Biochemist: The target is acyl carrier protein (ACP) from Mycoplasmatota: MENVKAKIIENFTRLARKKVVETDVVKDLKIDSLDLAEIIVLAEEEFNISISDQELMQIVTVQDVVDLVLSKV

The starting antibody Fv, numbered sequentially along each chain (H: heavy, L: light), is: VH: EVKLVESGGGLVQPGGSLRLACATSGFNFSKYSMSWVRQPPGKALEWLGFIGDKESGETTEYSASVKGRFTISRDNSQSSLYLQMNTLRAEDSATYYCARISRGPLSISRYWGQGTLVTVSA VL: DIVMTQSPSSLAVSAGEKVTMNCKSSQSLYSSNYKRNDLAWYQQKPGQSPKLLIYWASTQFSGVPDRFTGSGSGTDFALTISSVQAEDLAVYYCKQSYNLHTFGGGTKLEIK

Predicted structure:
Amino acid sequence: MENVKAKIIENFTRLARKKVVETDVVKDLKIDSLDLAEIIVLAEEEFNISISDQELMQIVTVQDVVDLVLSKV
Amino acid sequence: EVKLVESGGGLVQPGGSLRLACATSGFNFSKYSMSWVRQPPGKALEWLGFIGDKESGETTEYSASVKGRFTISRDNSQSSLYLQMNTLRAEDSATYYCARISRGPLSISRYWGQGTLVTVSA
Amino acid sequence: DIVMTQSPSSLAVSAGEKVTMNCKSSQSLYSSNYKRNDLAWYQQKPGQSPKLLIYWASTQFSGVPDRFTGSGSGTDFALTISSVQAEDLAVYYCKQSYNLHTFGGGTKLEIK
């Protein structure tokens, strides 16, 4: 479970090119929709889950991505 | 864990037929496009074709090398992928892998089976 | 059909050396809609299934060592290993996914 948060933060950090914490608002990280899609697809591949478009629209913070992934593992 | 297991390989004579299966577990099979890839001993990987996910209509596409001879199908209720190989030739001898294609525009395959060996011998 | 040509077919280097291998496609792999190249690199160690290293030409997949970098655009691509390790003994394949899928012929890397 701790592995999920760490991997998601690692991917956000790589794409945002700055330190990322779970309380950061995704929109404020200046990553585009393709970058977010990349993070989601990587989470699906790493953790063997499926995330719907409706679920994606509910994401506001990095923690929301973590919680969504954890809810499906 | 995501698991892909190929089966159905073996020895077959030229002109024969063989049906391979890829049993999957640990993920929602119907949501993913799936592919078959082969590798003759000591040779390069060769992509053979794919079958789309349930929502995309499960459409198939094939490489030119096997189009018309091989058929990819899936059974979502059994989480299984199949490759029907007809009119087999010596050059079809290879290890056959199934692979899961990522959703969305990324088109990557992180998860592969271990492969099943097909030998076409006169 | 898109043809993928890799060079060299094989090479041998000492551990710690820098290695660059090349991949050329018969047509551009650049998708204007996504502004990315549909080119991936896979590593296959002896007796193993392929492992993904790089996607979209230059994006490193999670967990891949930093010494692996991808570069190039359009029709010309390269994989570079900045300091080769003994465990990098493998065949490396490029694969296009712009129109259907096609693997290159592979580059076999040996460590002296």

Structural biologist: Every structure and binding change here comes from a model's prediction, not from measurement.

Biochemist: The first round makes H:G26K and H:F27H in CDR-H1. The glycine backbone hydrogen-bonds to target N48, which the phenylalanine grazes. Gain or loss?

Structural biologist: A predicted wash. Neither new residue holds a contact, so these links to N48 seem dispensable.

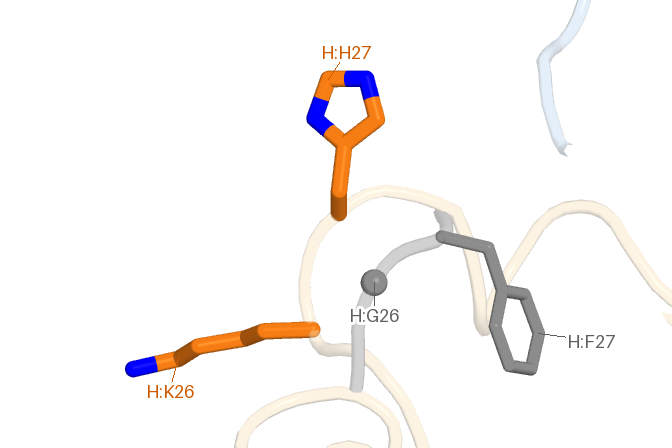
H:G26K and H:F27H, old binder overlaid on the new pose, with old side chains gray and new ones orange; target residues, blue in close-ups, are out of range. These views use one predicted model apiece and draw its polar contacts as dashes; some don't hold up in repeat predictions, and the text doesn't count them.

Biochemist: Next come H:S102A, L:Y34F and L:R36H. The old residues lie against target E45, rest on L34 and salt-bridge D35, respectively. Would the grip loosen?

Structural biologist: Yes, it is predicted to, and no reliable pose emerges. Losing hydroxyls and a positive charge beside an acidic surface could matter, but I can't separate the changes.

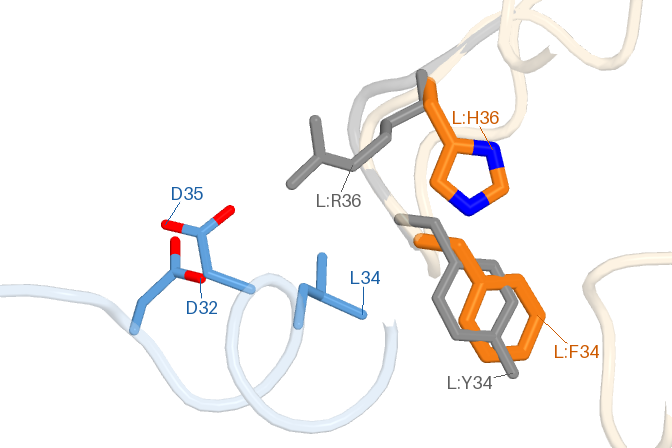
L:R36H and L:Y34F overlaid on the template's pose, near target D32, L34 and D35.

Biochemist: Classify H:R103K with L:F61Y. The CDR-H3 arginine salt-bridges target E44 and hydrogen-bonds to the I51 backbone; the phenylalanine covers L42.

Structural biologist: Predicted binding is unchanged. Lysine keeps the salt bridge and bonds to S50 instead, while tyrosine still covers L42. Each apparently preserves the useful chemistry.

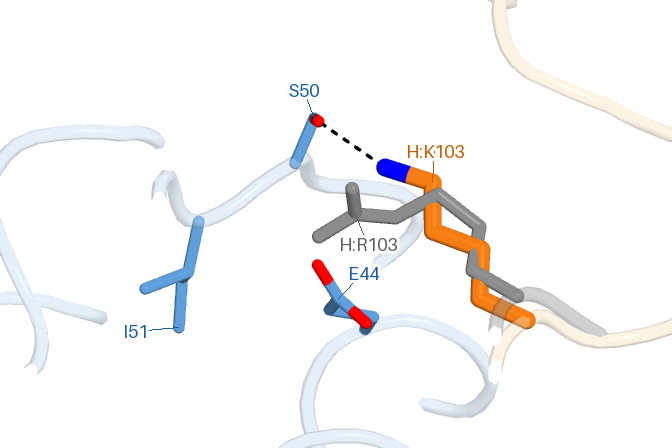
H:R103K with target E44, S50 and I51.

Biochemist: Do H:I101D, H:R103P and H:L106M cost anything? The isoleucine brushes target E45, the arginine holds E44 and I51, and the leucine sits on V41.

Structural biologist: Yes, predicted binding drops, and the pose is uncertain. Adding an acid near E45 while removing E44's partner plausibly hurts, though methionine may contribute.

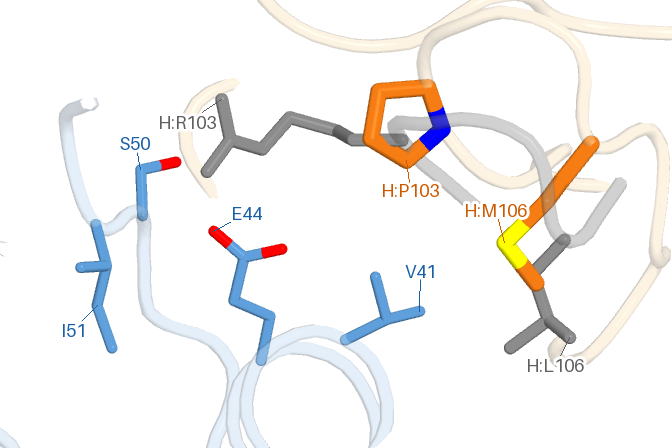
H:R103P and H:L106M overlaid on the template's pose, near target V41, E44, S50 and I51.

Biochemist: How about H:R103K with L:Y34W and L:D38L? The arginine pairs with target E44, the tyrosine rests on L34, and the aspartate has no stable contact.

Structural biologist: Seemingly neither gain nor loss in the model. Lysine again engages E44 and S50. Tryptophan covers target L34, joined by L:K35, so a larger ring appears to fit. The new leucine makes no lasting contact.

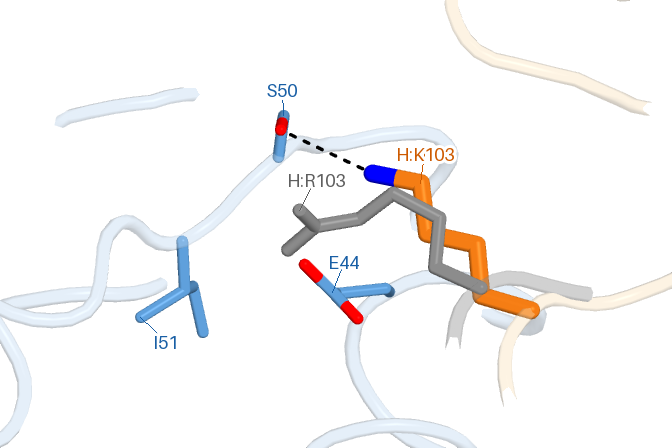
H:R103K beside target E44, S50 and I51.

Biochemist: Would H:Y32I, H:R110Q and L:Y55D loosen the grip? H:Y32 skims target E45 and I49, and H:R110 salt-bridges E46. Framework L:Y55 hydrogen-bonds to E38 and lies against it and L42.

Structural biologist: Yes, the computed grip weakens, with no trustworthy pose. I suspect the aspartate, which replaces a ring with a charge that should repel E38, but nothing isolates it.

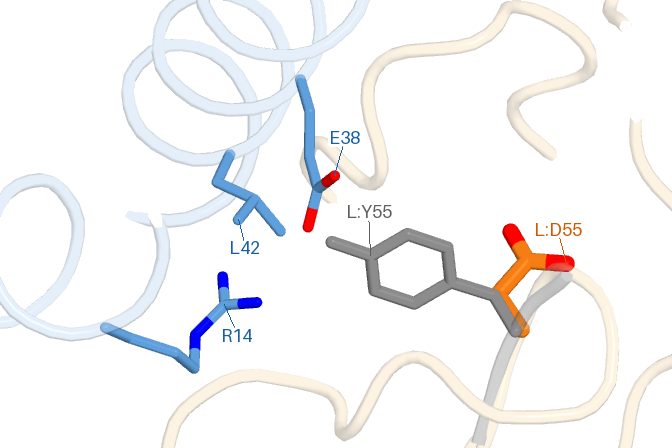
L:Y55D overlaid on the template's pose, near target R14, E38 and L42.

Biochemist: Classify H:S102K, H:L106G and L:F61Y, whose original residues lean on target E45, V41 and L42, respectively.

Structural biologist: Predicted binding decreases, and the pose is unresolved. L:F61Y was tolerated earlier, which points toward CDR-H3: glycine would uncover V41, and lysine may crowd the serine's spot.

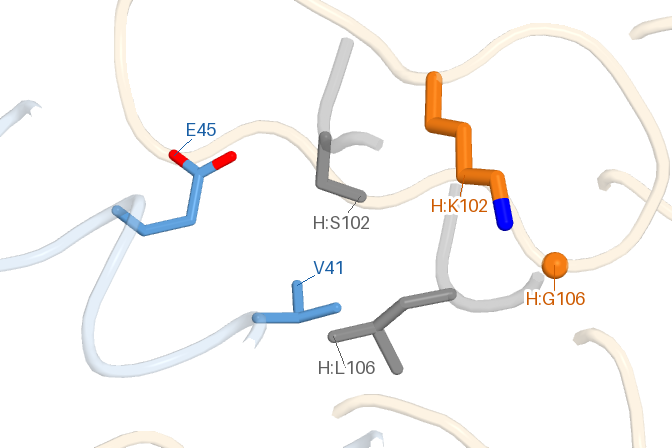
H:S102K and H:L106G overlaid on the template's pose, near target V41 and E45.

Biochemist: Is there a price for H:S102K with L:Y34E, replacing the serine against target E45 and the ring on L34?

Structural biologist: Yes, a predicted loss, again without a dependable pose. Glutamate is a poor partner for leucine and brings negative charge near D35. The lysine could also be responsible.

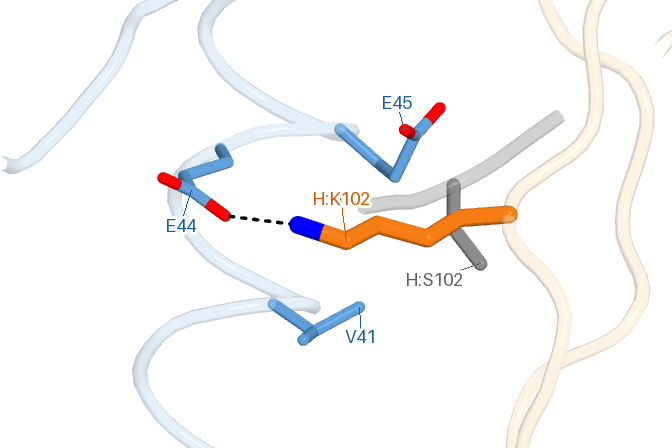
H:S102K with target V41, E44 and E45.

Biochemist: Is H:F27T alone a gain or a loss? That ring only grazes target N48.

Structural biologist: Neither, by prediction. Threonine grazes it too, and L:W56 picks up target L34. The ring seems to contribute little.

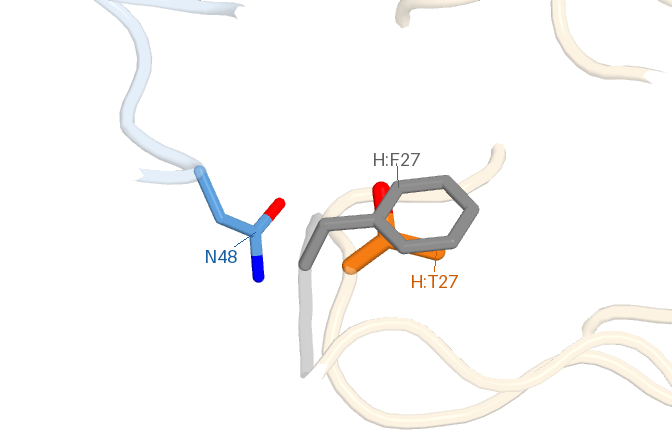
H:F27T beside target N48.

Biochemist: Would H:E55K, L:T59S and L:F61Y weaken the hold? The glutamate has no regular contact, the threonine brushes target R14 and E38, and the phenylalanine covers L42.

Structural biologist: No, the predicted hold is about the same, but the pose differs. Lysine hydrogen-bonds to S50, serine loses touch, and tyrosine moves to target L34. That shift obscures the individual effects.

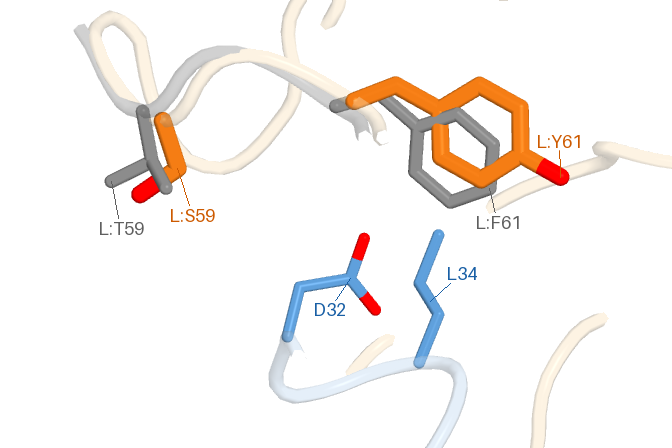
L:F61Y and L:T59S, old binder overlaid on the new pose, near target D32 and L34.

Biochemist: Classify H:G26S, H:R103H and L:F61W. The glycine backbone bonds to target N48, the arginine holds E44 and I51, and the phenylalanine meets L42.

Structural biologist: Unchanged, as modelled. Serine keeps the backbone bond, histidine hydrogen-bonds to E44, and tryptophan spans L42 and E45. A hydrogen bond to E44 may suffice, unless the larger ring compensates.

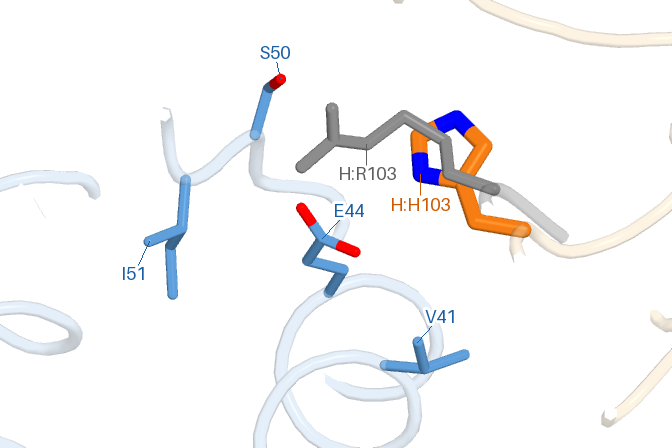
H:R103H with target V41, E44, S50 and I51.

Biochemist: Do H:G104P and L:S31N cost us anything? Neither original residue touches the target consistently.

Structural biologist: No, predicted binding improves, and this becomes the template. Proline just brushes V41, and asparagine makes no firm contact. Elsewhere, H:L106 gains target E38 and L:W56 gains L34. Proline may stiffen CDR-H3 in a useful shape, but neither change appears alone.

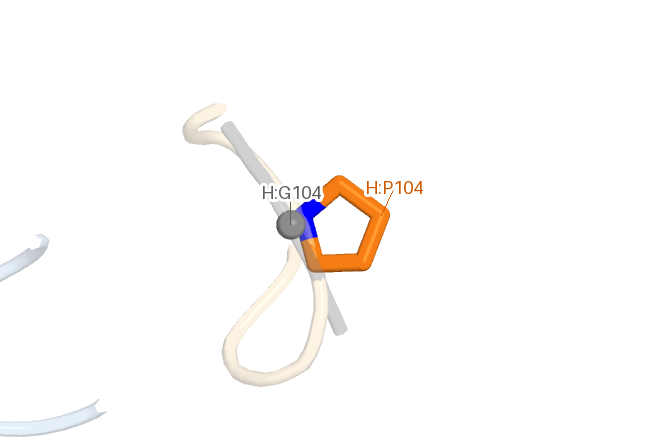
H:G104P, with no target residue near enough to draw.

Biochemist: In this template, H:Y32 hydrogen-bonds to the target's I49 backbone, and H:L106 lies across E38, V41 and L42. Are H:Y32F and H:L106A a gain or a loss?

Structural biologist: A large predicted loss, with no credible pose. Phenylalanine lacks the bonding hydroxyl, and alanine is probably too short to cover that helix. Either could be to blame.

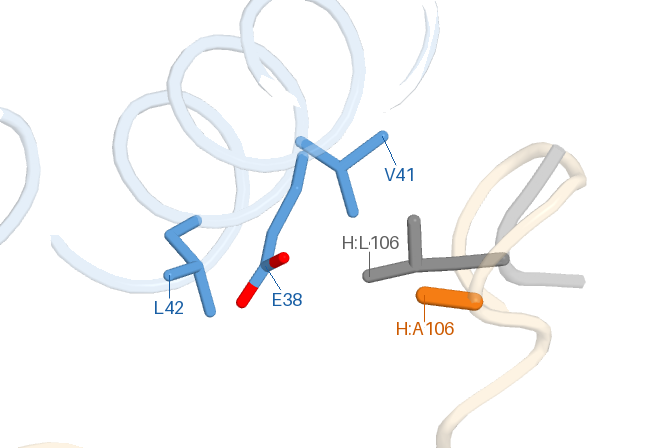
H:L106A with target E38, V41 and L42.

Biochemist: Would H:Y32R alone, replacing that tyrosine bonded to target I49, loosen the grip?

Structural biologist: No, the predicted grip tightens greatly, making this the template. Arginine keeps the I49 backbone bond, adds one to the E44 backbone and salt-bridges E45. A long, positive hydrogen-bond donor seems well matched to this acidic helix end. H:K31 now meets S50, and H:Y111 trades its bond to the E45 backbone for packing on N48, while H:G26 releases N48.

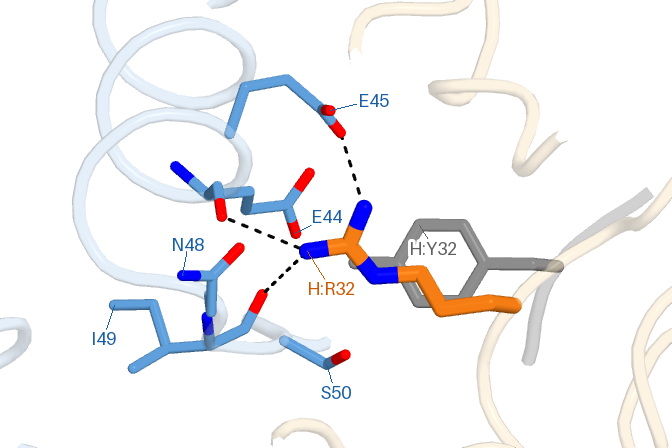
H:Y32R with target E44, E45, N48, I49 and S50.

Biochemist: Classify H:G52R, H:S107T and H:Y111M. Only the tyrosine has a steady contact, against target N48.

Structural biologist: Predicted binding increases, so we carry these forward. Methionine merely skims N48, and the other new residues have no persistent contact. H:R103 settles against E44, and H:R110 gives up its E46 salt bridge to lie on E45, while H:L106 leaves L42. The contacts don't clearly explain the gain.

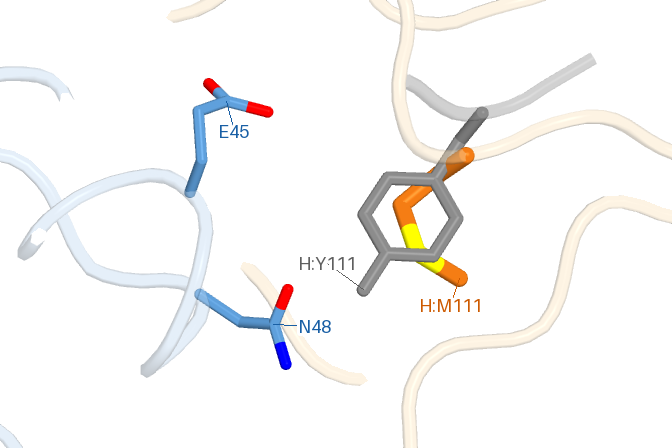
H:Y111M with target E45 and N48.

Biochemist: Which design is best overall?

Structural biologist: That one, predicted to bind far better than the start, with a confidently modelled interface. It carries H:Y32R, H:G52R, H:G104P, H:S107T, H:Y111M and L:S31N: VH: EVKLVESGGGLVQPGGSLRLACATSGFNFSKRSMSWVRQPPGKALEWLGFIRDKESGETTEYSASVKGRFTISRDNSQSSLYLQMNTLRAEDSATYYCARISRPPLTISRMWGQGTLVTVSA VL: DIVMTQSPSSLAVSAGEKVTMNCKSSQSLYNSNYKRNDLAWYQQKPGQSPKLLIYWASTQFSGVPDRFTGSGSGTDFALTISSVQAEDLAVYYCKQSYNLHTFGGGTKLEIK

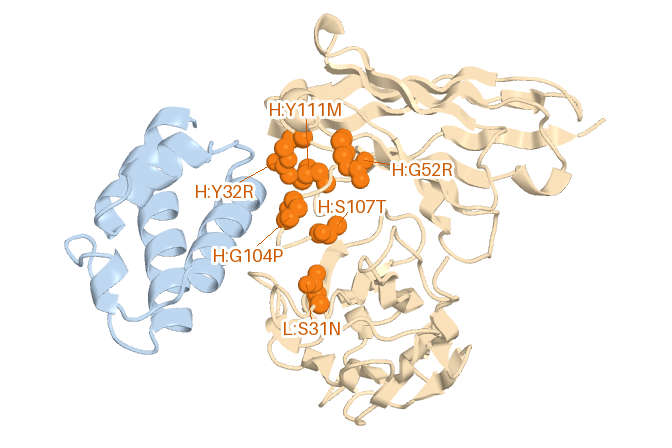
The final complex, target pale blue and binder pale orange, with changed side chains as orange spheres.

Biochemist: What does this target want from a binder?

Structural biologist: The predictions favor positive hydrogen-bond donors around target E44 and E45. Arginine at H:32 has the clearest support. It shares E45 with H:R100 and H:R110, while H:R103 pairs with E44 and D53; lysine or histidine there was tolerated in earlier templates.

They also favor hydrophobic cover along the helix from target L34 to L42: H:L106 on V41, L:Y34 and L:W56 on L34, an aromatic at L:61 on L42, and L:Y55 bonding to E38. Proline at H:104 may help, while H:26 and H:27 look permissive.

Avoid acids at H:101, L:34 and L:55, and be wary of replacing H:S102 or H:L106. All those changes accompanied predicted losses, though always in combination.